Engineer: The target is a PAS domain S-box protein from Haloplanus, possibly just one domain of it.

Target sequence: MSDGADRASTVGGDERFEQVLDRILDGVFALDTEWRFTYLNEWARELVHDAVGEADAAEELVGRTLWEVFPDARGTTFEERYRKAMRTGESVTFDEYYAPLDVWFEVRAYPSATGLTVCFRDVTERRRRREELEFRETALREMYDVVADRESSFEARVDDLLRIGQRVFGTDYATLSRVQTRR

Starting minibinder: NAIRLIEKYKALHQKDVELFQKLEDLEDSDEGDEEEEDEIEEAIEEVEEEMRETFLEMIRALQ

Folding the sequences together gives this model.
Amino acid sequence: MSDGADRASTVGGDERFEQVLDRILDGVFALDTEWRFTYLNEWARELVHDAVGEADAAEELVGRTLWEVFPDARGTTFEERYRKAMRTGESVTFDEYYAPLDVWFEVRAYPSATGLTVCFRDVTERRRRREELEFRETALREMYDVVADRESSFEARVDDLLRIGQRVFGTDYATLSRVQTRR
Amino acid sequence: NAIRLIEKYKALHQKDVELFQKLEDLEDSDEGDEEEEDEIEEAIEEVEEEMRETFLEMIRALQ
Repeated sequence: MSDGADRASTVGGDERFEQVLDRILDGVFALDTEWRFTYLNEWARELVHDAVGEADAAEELVGRTLWEVFPDARGTTFEERYRKAMRTGESVTFDEYYAPLDVWFEVRAYPSATGLTVCFRDVTERRRRREELEFRETALREMYDVVADRESSFEARVDDLLRIGQRVFGTDYATLSRVQTRR
Repeated sequence: NAIRLIEKYKALHQKDVELFQKLEDLEDSDEGDEEEEDEIEEAIEEVEEEMRETFLEMIRALQ
């Protein structure tokens, strides 16, 4: 009898599994060799809803092709990489901007004898954070140059630091810094 | 002095980079823990606020 395994699996497990699935933000869908959806998880269904409107349910999507549901993916890196994975049997990983949603996706596509499984994640905020860190790294090097430059006047060095601060912290910060330098 | 303050800013920047990397690693793992992510985001905010304050001190130290 499998009753003990069922009890161990369900006690506390359903709530924890839902929390883990909610924290695992990967959308997942599967396609057959003719590009028809065979499976979509909840995140993937939400993506379709956002992209094509409320008429499409997950059951309605199964059997339709990727290209019918997402016509704007045609002619993009998405199409190129999915077809490459299906043709070669080798998995692919790539980042690509999807203009209809204004979102950068990180995509992993895993081909098999029965089709293609695709995992995707919205990385728009991660990319924005990474770009911001790169700005700050450049700014740090510039701050060293300003502080170490003994040939420039005190006023020139203050002006240079305020300019750096405007780029890193924004216009309001640079304005506040000038007001607060009187002491 | 300004040199000590820029070294402090550099250390805070390194911490900021490490916290963002930790957040990315957590987002990539199979075990999404919302509480841990919130703690890291809060730590990032604290570090960035201290960086801002240190930068203001740096400007004052030039006078």

Analyst: All structures and binding outcomes here are computed predictions, not measurements.

Engineer: In the binder's first helix, F20 rests against target R129 and L133, while D28 forms salt bridges with target R121 and R126, near the like-charged E106. What does F20L/D28E do?

Analyst: It is predicted to bind worse, so the starting design remains the baseline. No reliable bound arrangement emerges, leaving no contacts to interpret and no way to separate the substitutions.

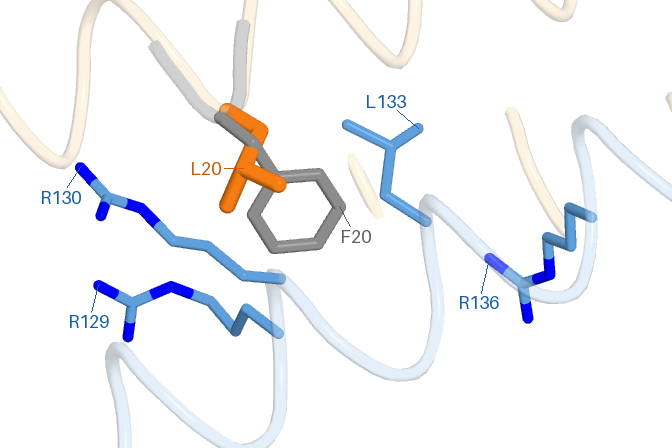
F20L beside target R129, R130, L133 and R136, with the old side chain gray, the new one orange and target residues blue. Each close-up shows one of several predicted models, with close polar atoms joined by dashes; some don't hold up in repeat predictions, and the text doesn't count them.

Engineer: And V17M/F20Y? Binder V17, on the same helix, only grazes target L133.

Analyst: Predicted binding is about the same, and the baseline stays. M17 reaches target L133 and E137, while Y20 keeps the phenylalanine's partners, suggesting that either aromatic ring fits there.

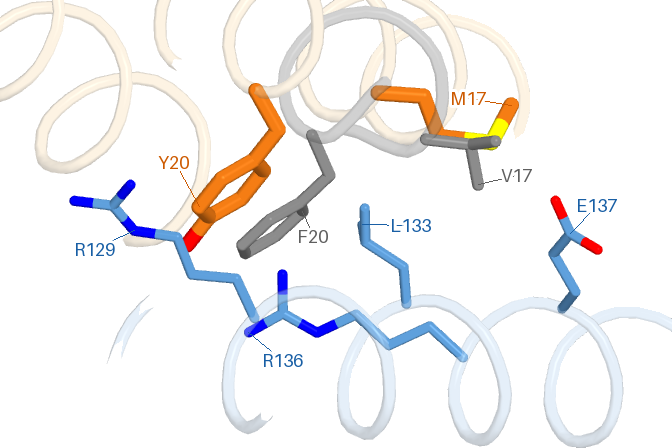
V17M/F20Y with target R129, L133, R136 and E137.

Engineer: Near the start of that helix, I3 makes marginal contact with target V147. What about I3M?

Analyst: This variant is predicted to bind better and becomes the baseline. M3 lies against target V147 and A148, and binder M58 gains contact with target V147 and L161. The longer, flexible methionine probably reaches a nonpolar surface that branched isoleucine barely can.

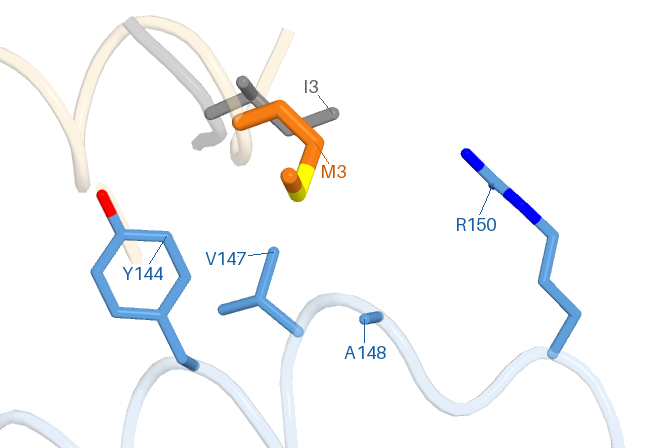
I3M with target Y144, V147, A148 and R150.

Engineer: Next is Y9F/L23Q, both in the first helix. Y9 sits against target L140 and M143, and L23 brushes target R129.

Analyst: The prediction hardly moves, so neither is kept. F9 holds the same partners and adds target R136 and F169, while Q23 has no lasting contact. Other contacts come and go, including a lost salt bridge from binder E27 to target R129. The tyrosine hydroxyl appears dispensable.

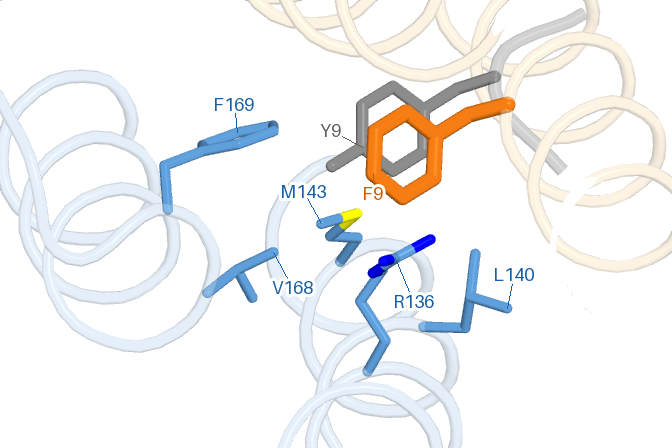
Y9F with target R136, L140, M143, V168 and F169.

Engineer: On the binder's second helix, I59 meets target L161 and L162. How does I59Q fare?

Analyst: Much worse binding is predicted, and I59 stays. Glutamine keeps target L161 and hydrogen-bonds to target Y173 and S177, but loses L162. Those bonds apparently cannot repay the cost of putting a polar amide, which water solvates well, against a leucine patch.

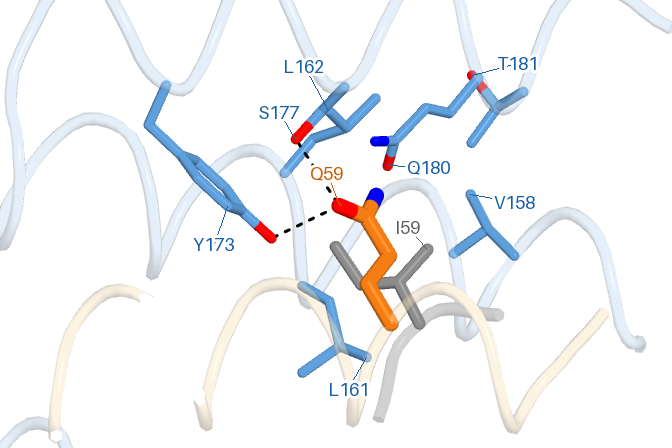
I59Q with target V158, L161, L162, Y173 and S177.

Engineer: What about L56M? That second-helix leucine has no persistent target contact in the baseline.

Analyst: There is no real change in predicted binding, so it is dropped. M56 only skims target V179, probably too lightly to matter.

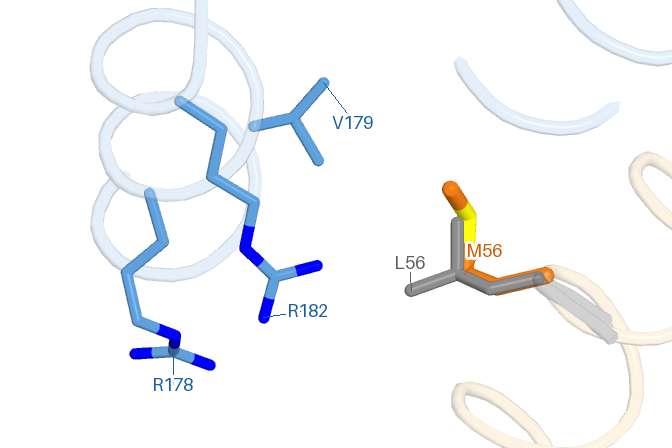
L56M with target R178, V179 and R182.

Engineer: Then L23Q/L62Y. L23 brushes target R129, and L62, at the end of the second helix, nestles against target R157, V158 and L161.

Analyst: The pair is predicted to bind far worse, leaving the baseline as it is. Y62 keeps those neighbors and adds target F154, but the binder shifts and its M58 loses target V147 and L161. Since L23Q was tolerated alongside Y9F, the likelier cause is a tyrosine too bulky for this site, though it is not tested alone.

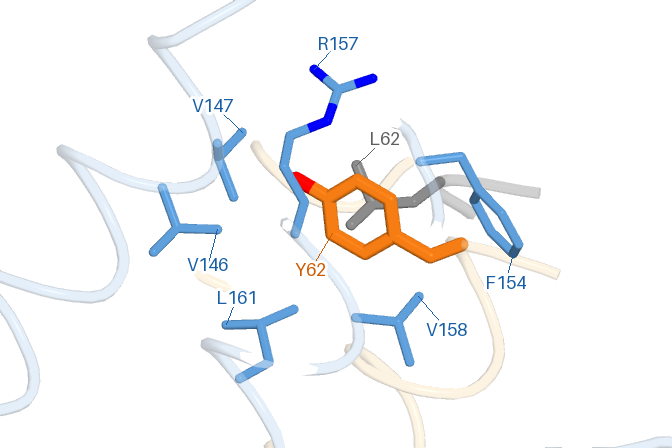
L62Y with target F154, R157, V158 and L161.

Engineer: G32 is in the binder's connecting loop and E41 in its second helix, and neither has a stable target contact. What does G32Y/E41K give?

Analyst: Better binding is predicted, and both join the baseline. Y32 just reaches target L25, K41 stays clear of the target, and binder L23 settles against target R129. These modest contacts do not really explain the gain.

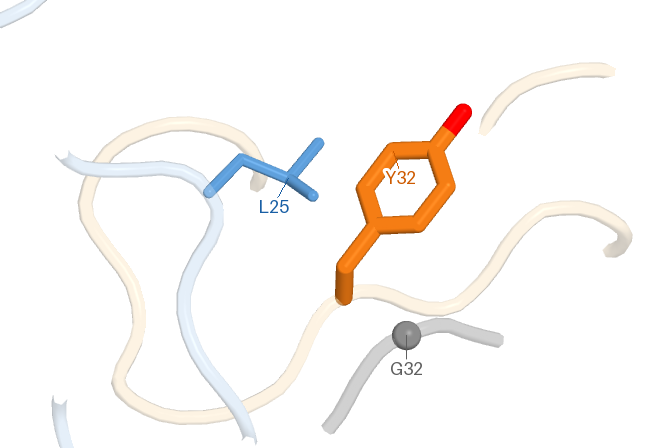
G32Y with target L25.

Engineer: Now I6F/E24I/I44M/E48D. In the first helix, I6 contacts target M143 and Y144, while E24 leans on target R126 and pairs with R130. In the second, I44 has no steady partner and E48 pairs with target R136.

Analyst: Together they are predicted to bind better, and all are carried forward. F6 adds target L140, I24 keeps R126 without the R130 salt bridge, M44 reaches R129, and D48 pairs with both R129 and R136. The binder repositions, and its D16 gains target R129 while its L23 and E27 lose it. Fuller nonpolar coverage and rearranged charge pairs may both help, but no single substitution can be credited.

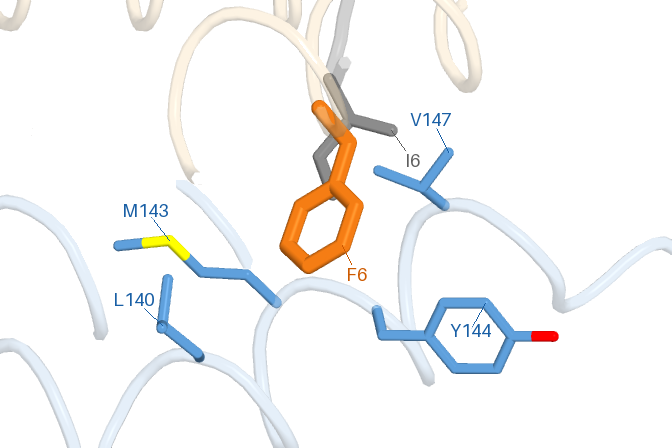
I6F with target L140, M143, Y144 and V147.

Engineer: What happens with E34Q? That glutamate begins the binder's second helix and has no regular target contact.

Analyst: Predicted binding is essentially unchanged, and E34 stays. Glutamine finds no partner either, so this charge probably matters little to the interface.

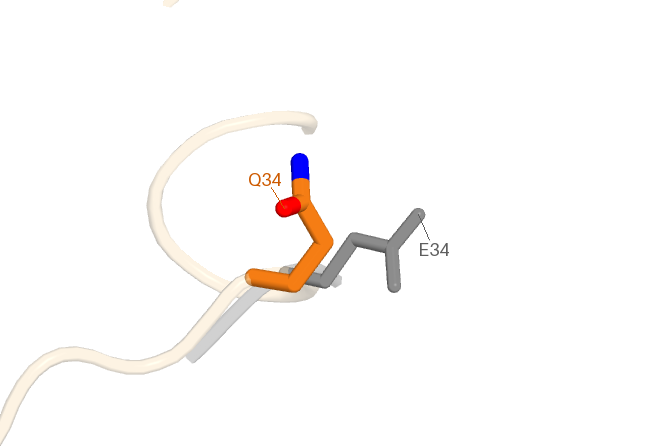
E34Q, with no target residue close enough to draw.

Engineer: Further along that helix, F55 covers target M143, L161, G165 and F169. What about F55P?

Analyst: It is predicted to bind worse and is not kept. Proline retains only target G165 and F169, and binder M3, F6 and Y9 each lose a contact, although M51 and M58 gain some. The missing ring probably leaves a gap, and proline, lacking a backbone NH, may also strain the helix.

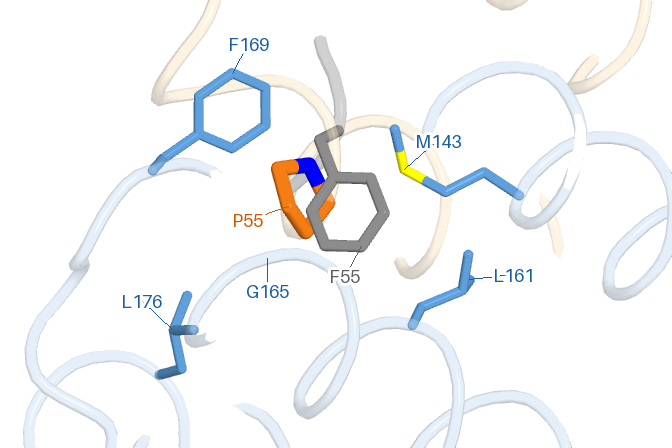
F55P with target M143, L161, G165 and F169.

Engineer: Consider Y9R/M51Q/F55I/I59V. Y9 touches target L140, M143 and F169, and second-helix M51 touches target R136. F55 covers the patch just described, and I59 now meets target V158, L161 and L162.

Analyst: This variant is predicted to bind far worse, and the baseline holds. It yields no trustworthy bound structure, so any explanation is tentative. Making some nonpolar contacts polar while shrinking others plausibly undermines the hydrophobic core of the interface.

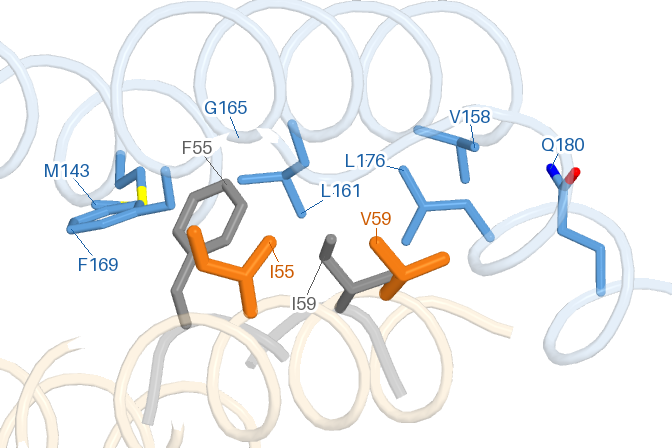
F55I/I59V with target M143, V158, L161, G165 and F169.

Engineer: How about F20I/F55Y? F20 now spans target R126, R129, R130 and L133, and F55 has the same partners as before.

Analyst: The prediction is for worse binding, so both phenylalanines stay. Y55 preserves its contacts and adds a hydrogen bond to the backbone of target L161. I20 keeps only target R129 and L133, while binder H13 and D16 lose L133, and D16 also loses its salt bridge to R129. That points toward position 20, although burying the new hydroxyl could carry a cost too.

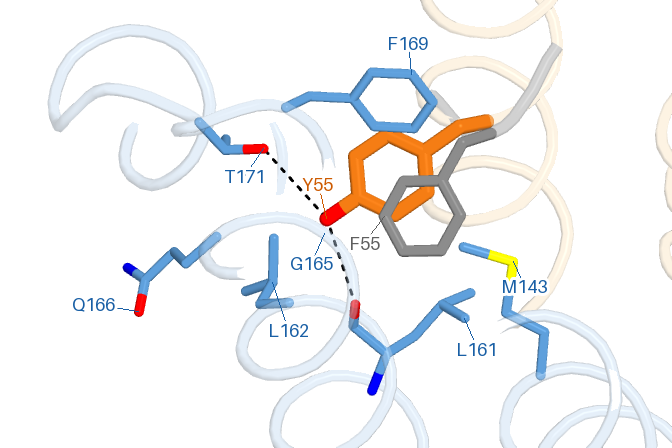
F55Y with target M143, L161, G165 and F169.

Engineer: Next, F20I/I24L/E27I/D33R. Beyond F20, I24 rests on target R126, and E27 pairs with R126 and makes a backbone hydrogen bond with target R121. D33, in the binder's loop, has no steady partner.

Analyst: Again the variant is predicted to bind worse, and none of it is kept. L24 still touches target R126, but I27 and R33 hold no contacts. I20 covers less, and binder H13 and D16 suffer the same losses as before. Both the missing ring and the missing acid at 27 may contribute.

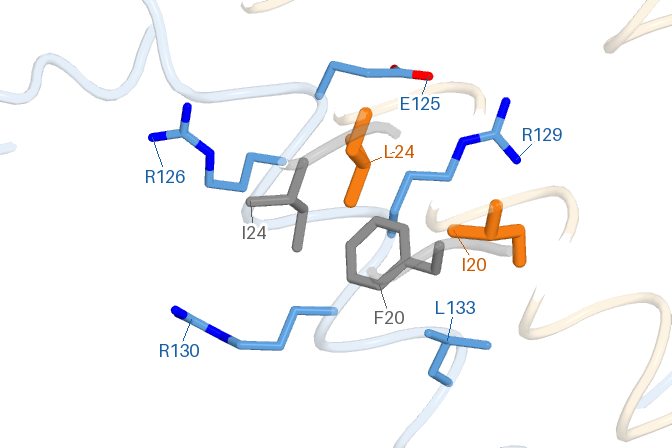
F20I/I24L with target R126, R129, R130 and L133.

Engineer: In the loop, Y32 now lies against target L25. What does Y32P do?

Analyst: The two are level in predicted binding, so Y32 remains. Proline instead touches target R23, with a backbone hydrogen bond to it. The aromatic ring seems unnecessary here, perhaps because either residue is less flexible than the original glycine.

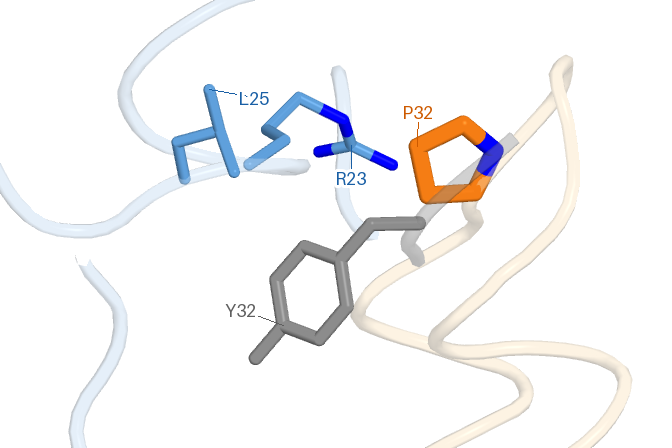
Y32P with target R23 and L25.

Engineer: And M3E/F20I/M44I/R52K? M3 contacts target Y144, V147 and A148, F20 is as before, and M44 touches target R129. R52, on the second helix, lies against target F169 and pairs with D172.

Analyst: Worse binding is predicted, and the baseline is retained. E3 trades target Y144 and A148 for a salt bridge with R150, I44 loses R129, and K52 loses D172. I20 brings the familiar losses at binder H13 and D16. Their recurrence suggests that the ring supports its neighbors' contacts, though F20I never appears alone.

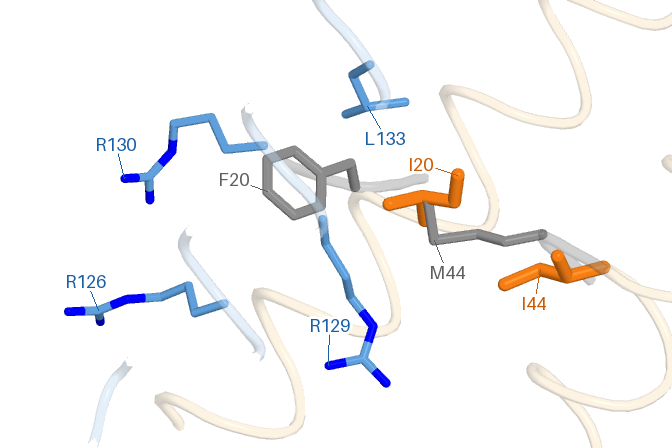
F20I/M44I with target R126, R129, R130 and L133.

Engineer: What about D16V/V17L/R52F/L62M? D16 pairs with target R129 and R136 and touches L133, which V17 grazes. R52 holds target F169 and D172, and L62 sits among target F154, R157, V158 and L161.

Analyst: This one is predicted to bind much worse and is set aside. V16 and F52 cannot form salt bridges, and M62 loses target R157. L17 gains contact with target L133, R136 and E137, but the binder shifts, pulling its M3 off target Y144 and A148. Extra nonpolar contact apparently fails to replace the charge pairs, though the substitutions cannot be separated.

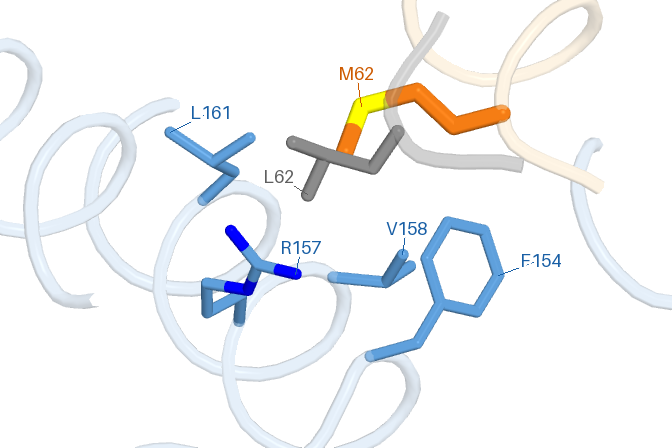
L62M with target F154, R157, V158 and L161.

Engineer: Which design is best overall?

Analyst: The one carrying I3M/I6F/E24I/G32Y/E41K/I44M/E48D. It is predicted to bind far better than the starting design, with a confidently modelled interface.

Final sequence: NAMRLFEKYKALHQKDVELFQKLIDLEDSDEYDEEEEDEIKEAMEEVDEEMRETFLEMIRALQ

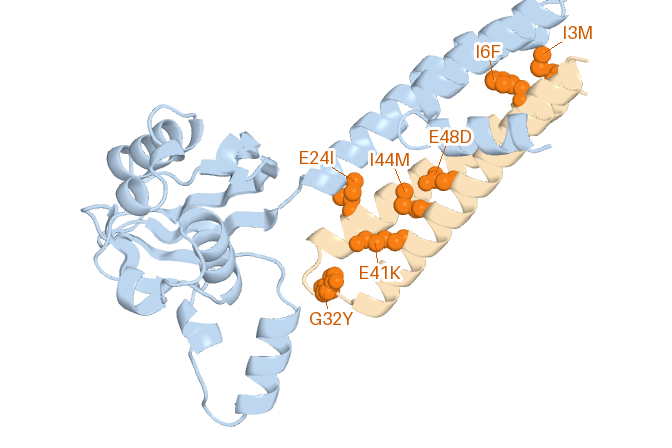
The final complex, with the target pale blue, the binder pale orange and side chains that differ from the start as orange spheres.

Engineer: What does this target want from a binder?

Analyst: The predictions favor well-fitted hydrophobic side chains over the target surface that includes L140, M143, Y144, V147, V158, L161, L162 and F169. On the binder, that means methionine at 3, aromatic rings at 6, 9 and 55, isoleucine at 59 and leucine at 62. Single substitutions directly support the choices at 3, 55 and 59, while the rest are inferred from combinations.

Along the target's arginine-rich stretch, they favor an aromatic ring at binder position 20, with acids at 16, 27, 28 and 48 facing target R121, R126, R129 and R136. Binder R52 supplies the opposite charge for target D172. Binder positions 32, 34 and 56 tolerate the alternatives tried.

The predictions argue against a polar residue at 59 or proline at 55 and, less directly, against extra bulk at 62, a smaller aliphatic side chain at 20, or stripping out the salt bridges. A new hydrogen bond seems a poor trade for lost hydrophobic fit.